# Side-chain swaps in a nanobody against a Bacillota DNA-binding protein

The target was a DNA-binding protein from Bacillota.

Target sequence: MQNKLFLKTADICELLEVKQTLAYEIIGNLNKELEEQGYLTLRGKVPTKYFVKRFYGVEDTCEIPQEEGKEWFHA

Starting nanobody, numbered sequentially along the chain: EVQLVESGGGVVQPGGSLRLSCAASGFTILLYGMSWVRQAPGKGPEWVSSINKLRGRTYYADSVKGRFTISRDNSKNTLYLQMNSLRPEDTALYYCAREGPLDPRIYDKSSQGTLVTVSS

Predicted starting complex, target first:
């Protein structure tokens, strides 16, 4: 992961401890998210910076306003 | 196209059980935080339960702790809510919602809802 601009299926398998089929689906899903944001993507690869932001830099707790629920955002 | 389709609602007696399902398409459910939300007649939305992306840590509103269980099946890309010991105050429209990929405080997709009625 260090010094790589992109992660491939094998990298995802190692980092998330998943098998190749799921790792490929994960890359596809992440690239779909990037494309919806207007970025260009490469098939079978995901930018390391996006992966880290998506999985290591995002809060993993759902500290939701419990009395009102979350705000709705529709695409 | 991203879609969430729920099922499993109905009429049940107090003390009964129901299992709600929420089938996801167009995205991989494992990669998102997912929630169940309910809305009783004449009231605003009430958060019920959530499951985090990947590790799947679960959270529950105090009103449902010990009675409701959120889970998911990644092979079926489906979210579940097992509801036990149902009470009349659990009567509501129940829907599932996907948390924003970069902001779990926001729901960016939701289902239309399935009605759960708890009455004798």
């Amino acid at each position: 992961m260090q010094n790589k601009l992109f992660l491939k299926t094998a990298d995802i398998c190692e980092l998330l401890e998943v098998k190749q089929t799921l790792a490929y689906e994960i890359i596809g899903n992440l690239n779909k998210e990037l494309e919806e944001q207007g970025y260009l993507t490469l098939r079978g690869k995901v930018p390391t910076k996006y992966f880290v932001k998506r999985f290591y830099g995002v809060e993993d707790t759902c500290e939701i306003p419990q009395e009102e629920g979350k705000e709705w955002f529709h695409a | 196209e991203v879609q969430l389709v729920e099922s499993g609602g109905g009429v049940v007696q107090p003390g009964g059980s129901l299992r709600l399902s929420c089938a996801a398409s167009g995205f991989t459910i494992l990669l998102y935080g997912m929630s169940w939300v309910r809305q009783a007649p004449g009231k605003g939305p009430e958060w019920v339960s959530s499951i985090n992306k990947l590790r799947g840590r679960t959270y529950y509103a105090d009103s449902v702790k010990g009675r409701f269980t959120i889970s998911r099946d990644n092979s079926k890309n489906t979210l579940y809510l097992q509801m036990n010991s149902l009470r009349p105050e659990d009567t509501a429209l129940y829907y599932c919602a996907r948390e924003g990929p970069l902001d779990p405080r926001i729901y960016d997709k939701s289902s239309q809802g399935t009605l759960v009625t708890v009455s004798s």

All structures and binding effects here were computed, not measured, and reflect how a structure prediction model judged the interface.

## Y107E

The Y107E mutant had lower predicted affinity than the starting design, which stayed on as the parent sequence. Binder Y107, in CDR3, had rested against target K70 and W72 while its backbone hydrogen-bonded to that of E71. With glutamate there, the model could not place the nanobody reliably. Losing the ring probably mattered, since glutamate offers little flat surface to a tryptophan or a lysine's hydrocarbon stem.

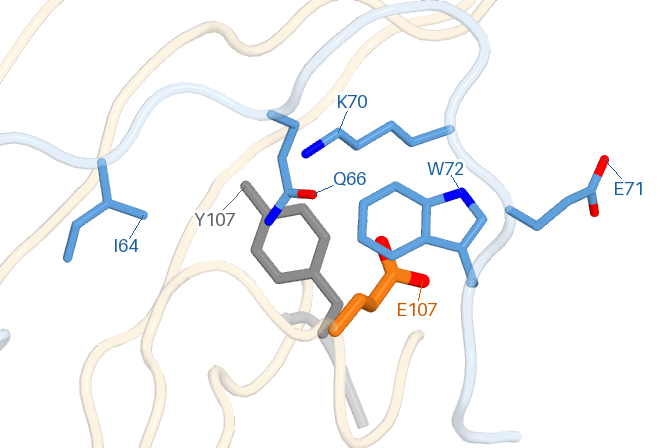
Y107E, with the old side chain in gray, the new one in orange, and target residues including K70, E71 and W72 in blue. The close-ups each come from a single predicted structure, whose polar contacts are dashed; only those that persist from model to model count as bonds in the text.

## K53D and P104D

Together, K53D and P104D underperformed in silico and were dropped. Binder K53 had sat near the like-charged target R54, so an acid looked reasonable there. Binder P104, however, had packed against target V58 and made a backbone hydrogen bond to K70. Aspartate may have cost that loop both rigidity and nonpolar contact, but the mutant had no dependable pose, and neither swap could be blamed alone.

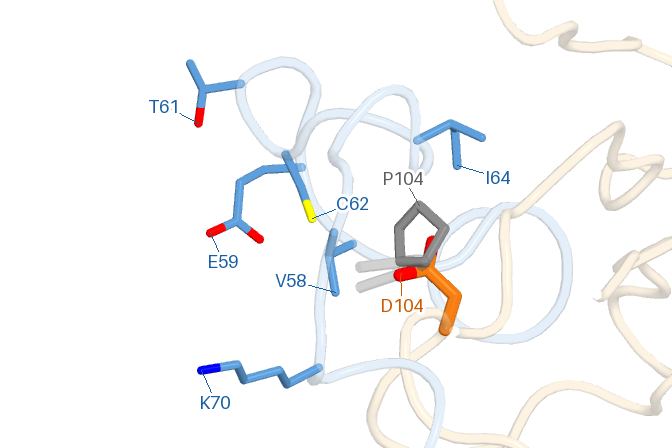
P104D, with nearby target residues including V58, E59 and K70.

## K53W

K53W was expected to reduce affinity, so the lysine stayed. The swap removed the positive charge beside target R54, yet no convincing complex emerged. Tryptophan may simply have fitted poorly. Relieving an apparent charge repulsion was not enough to improve the prediction.

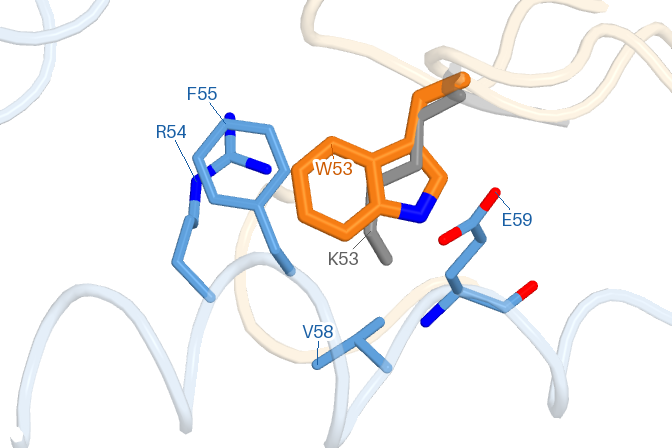
K53W beside target R54, F55, V58 and E59.

## S50Y and Y107D

The mutant carrying S50Y and Y107D was less likely to bind, by the model, than the parent sequence. Binder S50 had only grazed target C62, whereas Y107 had lain against target K70 and W72. The new binding geometry was uncertain. As with Y107E, losing the ring could account for the result, leaving the effect of a bulkier residue 50 unknown.

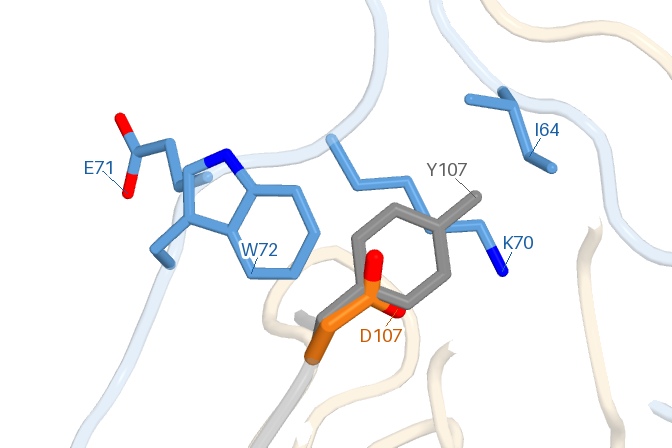
Y107D laid onto the parent sequence's pose, with target I64, K70, E71 and W72.

## S50H and D108G

Predicted affinity also fell with S50H plus D108G, and neither was kept. Both original residues were marginal contacts, with binder S50 brushing target C62 and binder D108 brushing target F73. Those contacts did not explain why the model failed to settle on a pose. Crowding by histidine and loop flexibility from glycine were both possibilities.

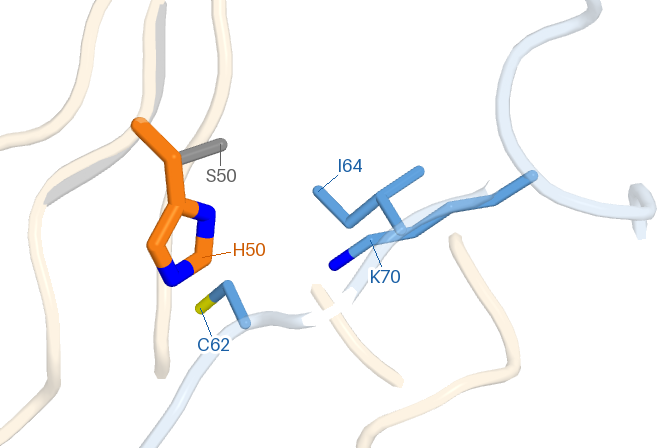
S50H superimposed on the parent sequence's pose, near target C62, I64 and K70.

## D108M

On its own, D108M underperformed the parent sequence in silico. Methionine might seem a better neighbor for target F73 than the aspartate that had scarcely reached it, but the mutant could not be positioned with confidence. Binder D108 may have helped shape CDR3, although its target contacts offered no explanation.

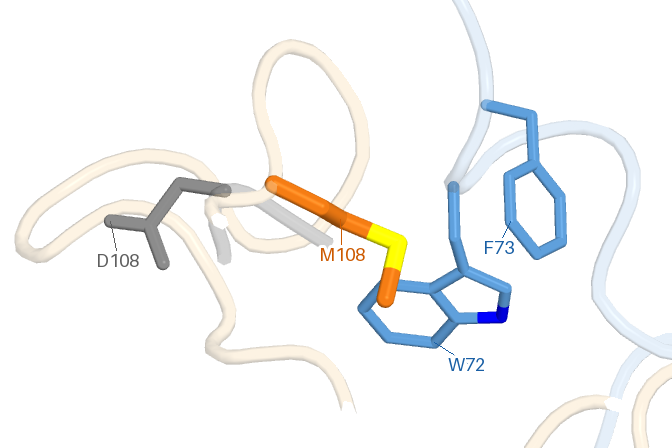
D108M next to target W72 and F73.

## Y32K

Y32K lowered predicted affinity and was discarded. Binder Y32, in CDR1, had hydrogen-bonded to N29 and E33 on a target helix. Lysine could in principle pair with E33, but the model found no reliable arrangement. The site seemed to prefer tyrosine, whose rigid ring holds out a hydroxyl that can both donate and accept hydrogen bonds.

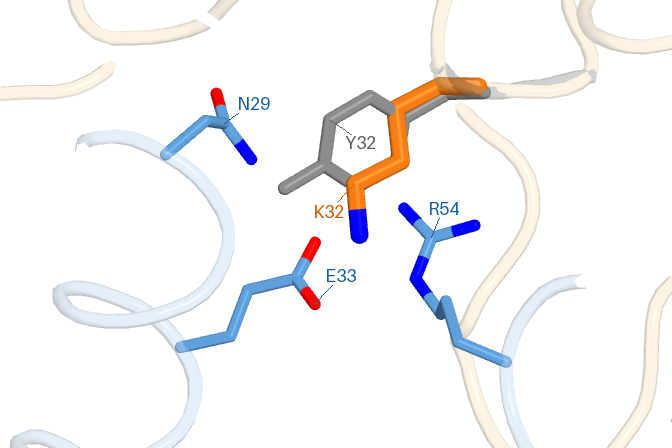
Y32K laid onto the parent sequence's pose, with target N29, E33 and R54.

## E99Y

E99Y left predicted affinity about the same, so the parent sequence was retained. Binder E99 had packed against target K70 and formed a salt bridge with it. The tyrosine instead lay against target C62 and P65 and hydrogen-bonded to the backbone of E63.

Elsewhere, binder Y95 gained contact with target F73, and binder P104 with target E63. Binder Y107 traded target K70 for P65, while binder I106 lost target F73. The gains and losses apparently canceled out.

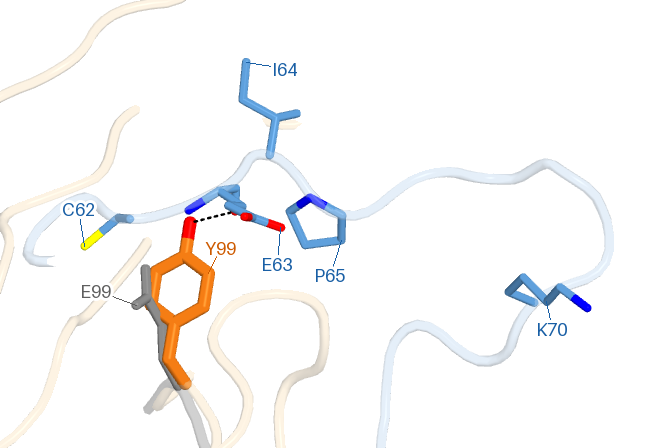
E99Y among target C62, E63, I64, P65 and K70.

## Y59F and D108G

Combining Y59F with D108G made the nanobody less likely to bind, by the model, and both swaps were dropped. Binder Y59 had packed against target C62, and D108 had lightly touched target F73. No trustworthy pose showed what replaced those contacts. Every mutant lacking D108 had fared worse, which cast suspicion on that swap without clearing the loss of the Y59 hydroxyl.

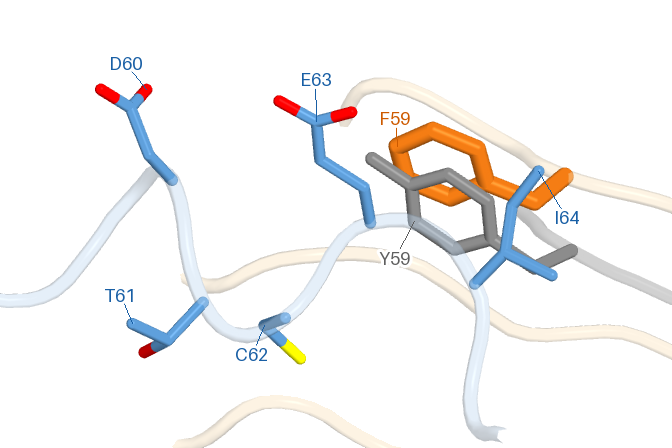
Y59F beside the target stretch from D60 to I64, including C62.

## E99Y and I106E

The E99Y and I106E pair performed about level with the parent sequence in silico and was not adopted. Binder Y99 again gave up the salt bridge to target K70 for contacts with C62, P65 and the E63 backbone. Binder I106 had leaned on target F73, but E106 found no steady partner.

The pose shifted, bringing binder P104 into a backbone hydrogen bond with target E63 and binder R105 against that same residue. Binder Y107 again moved from target K70 to P65. At least alongside Y99, a hydrophobic residue 106 seemed dispensable.

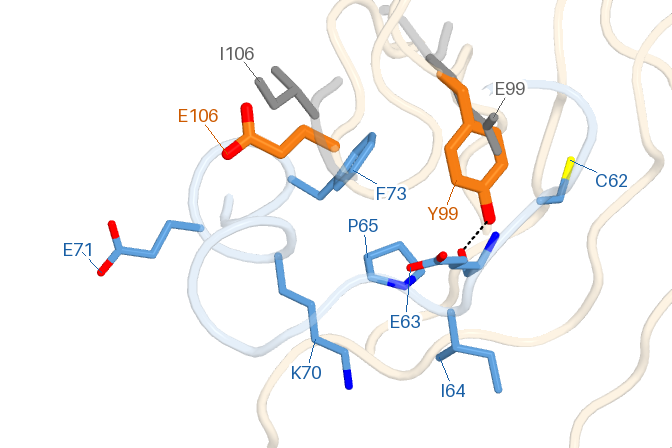
E99Y and I106E, with target residues including C62, E63, P65, K70 and F73.

## L31Y

L31Y was expected to reduce affinity and was not carried forward. Binder L31 had nestled among target I26, N29 and F55, with its backbone hydrogen-bonded to R54. The tyrosine mutant had no well-defined binding mode. This largely nonpolar spot between helices probably could not accommodate a long ring with a polar tip.

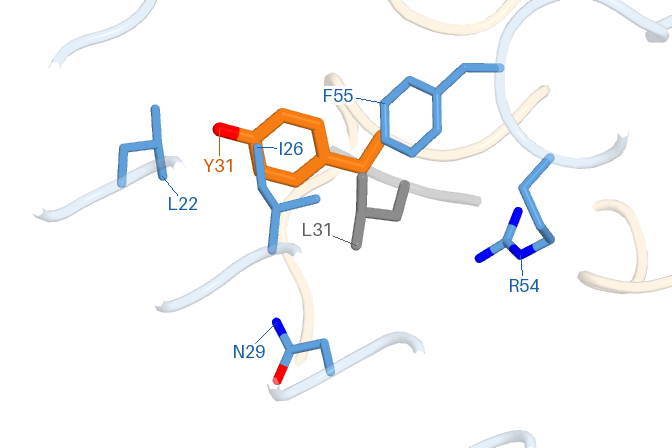
L31Y surrounded by target L22, I26, N29, R54 and F55.

## L31I and I106V

With L31I and I106V together, predicted affinity was far higher, and this mutant became the parent sequence. Binder I31 kept the leucine's contacts with target I26, N29 and F55 and the backbone hydrogen bond to R54, and it also reached target L30. Binder V106 held on to target F73 and added E71, while binder E99 picked up target T61.

Both swaps preserved aliphatic character and adjusted shape. Isoleucine branches closer to the backbone than leucine, which may have suited the space between the helices, and the shorter valine may have settled more easily against the target's loop. Neither was tested alone, so the credit belonged to the pair.

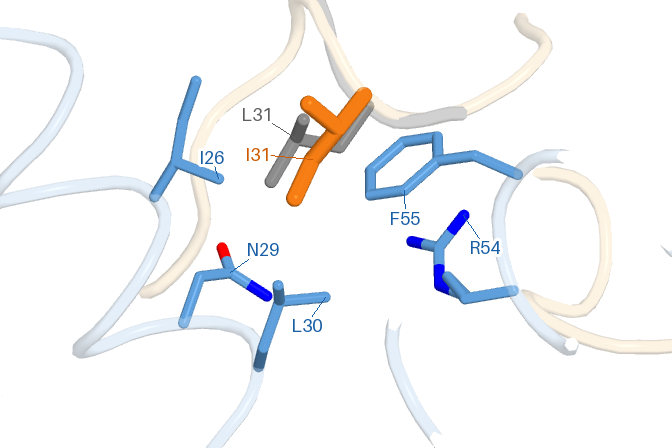
L31I with target I26, N29, L30, R54 and F55.

## Y107G

Y107G underperformed the new parent sequence in silico, so the tyrosine stayed. Binder Y107 had packed against target K70 and W72, with backbone-to-backbone hydrogen bonds to E71 and F73. Glycine made only glancing contact with E71 and W72.

Elsewhere, binder S35 met target W72, binder T28 gained a hydrogen bond to target N29, and binder Y32 let go of N29 while packing against target E33. These changes did not compensate. Since an uncharged replacement also fared worse, the missing ring was the likeliest common cause at position 107.

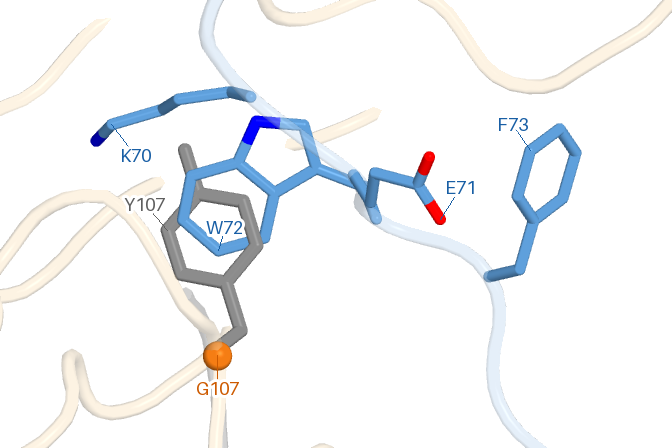
Y107G opposite target K70, E71, W72 and F73.

## T28L

T28L was expected to enhance affinity, and it joined I31 and V106 in the parent sequence. Binder T28 had contributed only a backbone hydrogen bond to target N29. Leucine preserved that bond and laid its side chain against target E25 and I26.

Covering I26 and the hydrocarbon portion of E25 plausibly extended the nonpolar patch around binder I31. That apparently outweighed the loss of binder Y32's packing against target N29 and of binder E99's contacts with target T61.

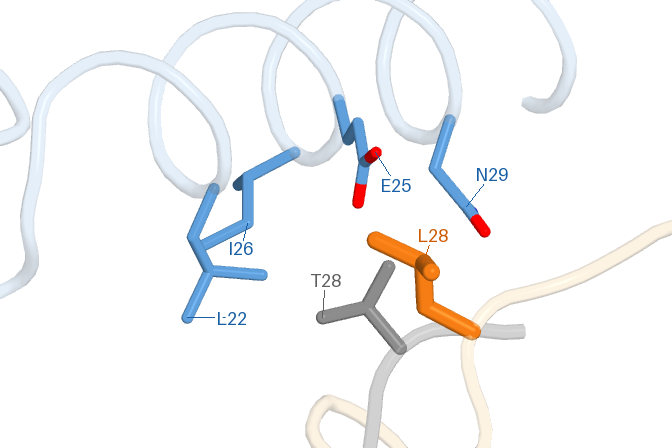
T28L alongside target L22, E25, I26 and N29.

## Y32D and N52V

The Y32D and N52V mutant was far less likely to bind, by the model, and was rejected. Binder Y32 had hydrogen-bonded to target N29 and E33 and rested on E33, while binder N52 had contacted target C62. The prediction gave no firm placement for the mutant. A short acid near E33 would probably lose the tyrosine's bonds and add repulsion, though N52V may have contributed too.

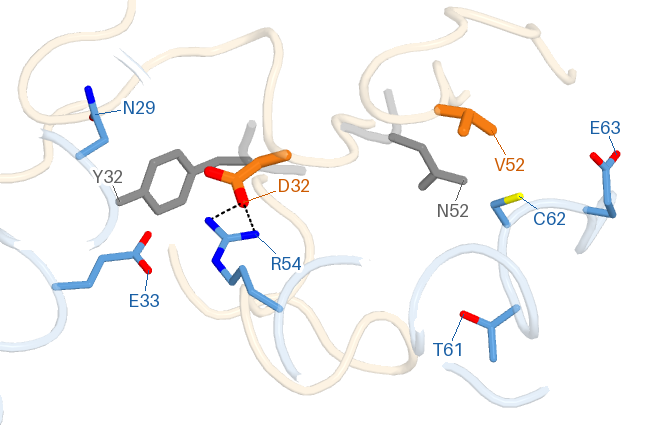
Y32D and N52V, with target residues including N29, E33, R54 and C62.

## Y32N

Y32N gave far lower predicted affinity, leaving the parent sequence unchanged. Asparagine hydrogen-bonded to target R54 but abandoned the tyrosine's partners, N29 and E33. Binder P101 also lost touch with target E33. New contacts from binder L28 to target N29 and from binder K53 to the backbone of target R54 did not make up the difference. Polarity alone seemed insufficient at position 32 without the ring's reach and packing surface.

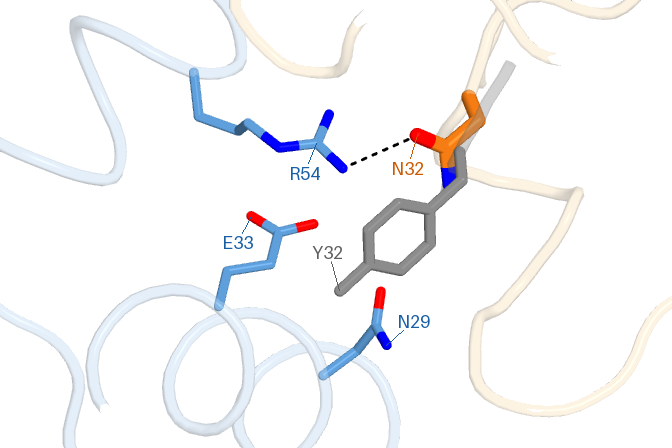
Y32N near target N29, E33 and R54.

## The sequence with T28L, L31I and I106V

The best design in the series carried T28L, L31I and I106V. It far outperformed the starting nanobody in silico, although the model was only moderately confident in its interface.

Final sequence: EVQLVESGGGVVQPGGSLRLSCAASGFLILIYGMSWVRQAPGKGPEWVSSINKLRGRTYYADSVKGRFTISRDNSKNTLYLQMNSLRPEDTALYYCAREGPLDPRVYDKSSQGTLVTVSS

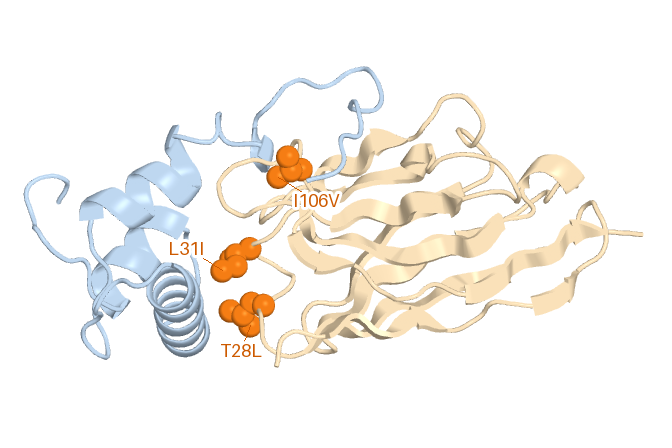
The whole final complex, with the target in pale blue, the binder in pale orange, and side chains that differ from the start as orange spheres.

## What this target wants from a binder

The predictions favored aliphatic side chains against the target's helices. In the final model, binder L28 covered target E25 and I26, and binder I31 sat among target I26, N29 and F55. Leucine at 28 helped on its own, whereas isoleucine at 31 was only assessed with V106. Beside them, the model preferred tyrosine at binder position 32, bridging target N29 and E33.

On the target's C-terminal loop, the predictions favored an aromatic residue at binder position 107, against target W72. Binder P104 contacted target V58 and K70, and binder E99 paired with K70, although tyrosine at 99 did about as well. Other nonpolar contacts were never varied: binder L30 on target L22, binder L54 on target F55, binder V37 and Y95 on target W72, and binder L102 on target Y50, K53 and R54.

The binder changes to avoid, by the model, were replacing Y32 or Y107 with small or charged residues, putting a bulky aromatic at 31 or 53, and probably disturbing D108. Overall, the predictions favored keeping both of those tyrosines and refining the nonpolar fit around them.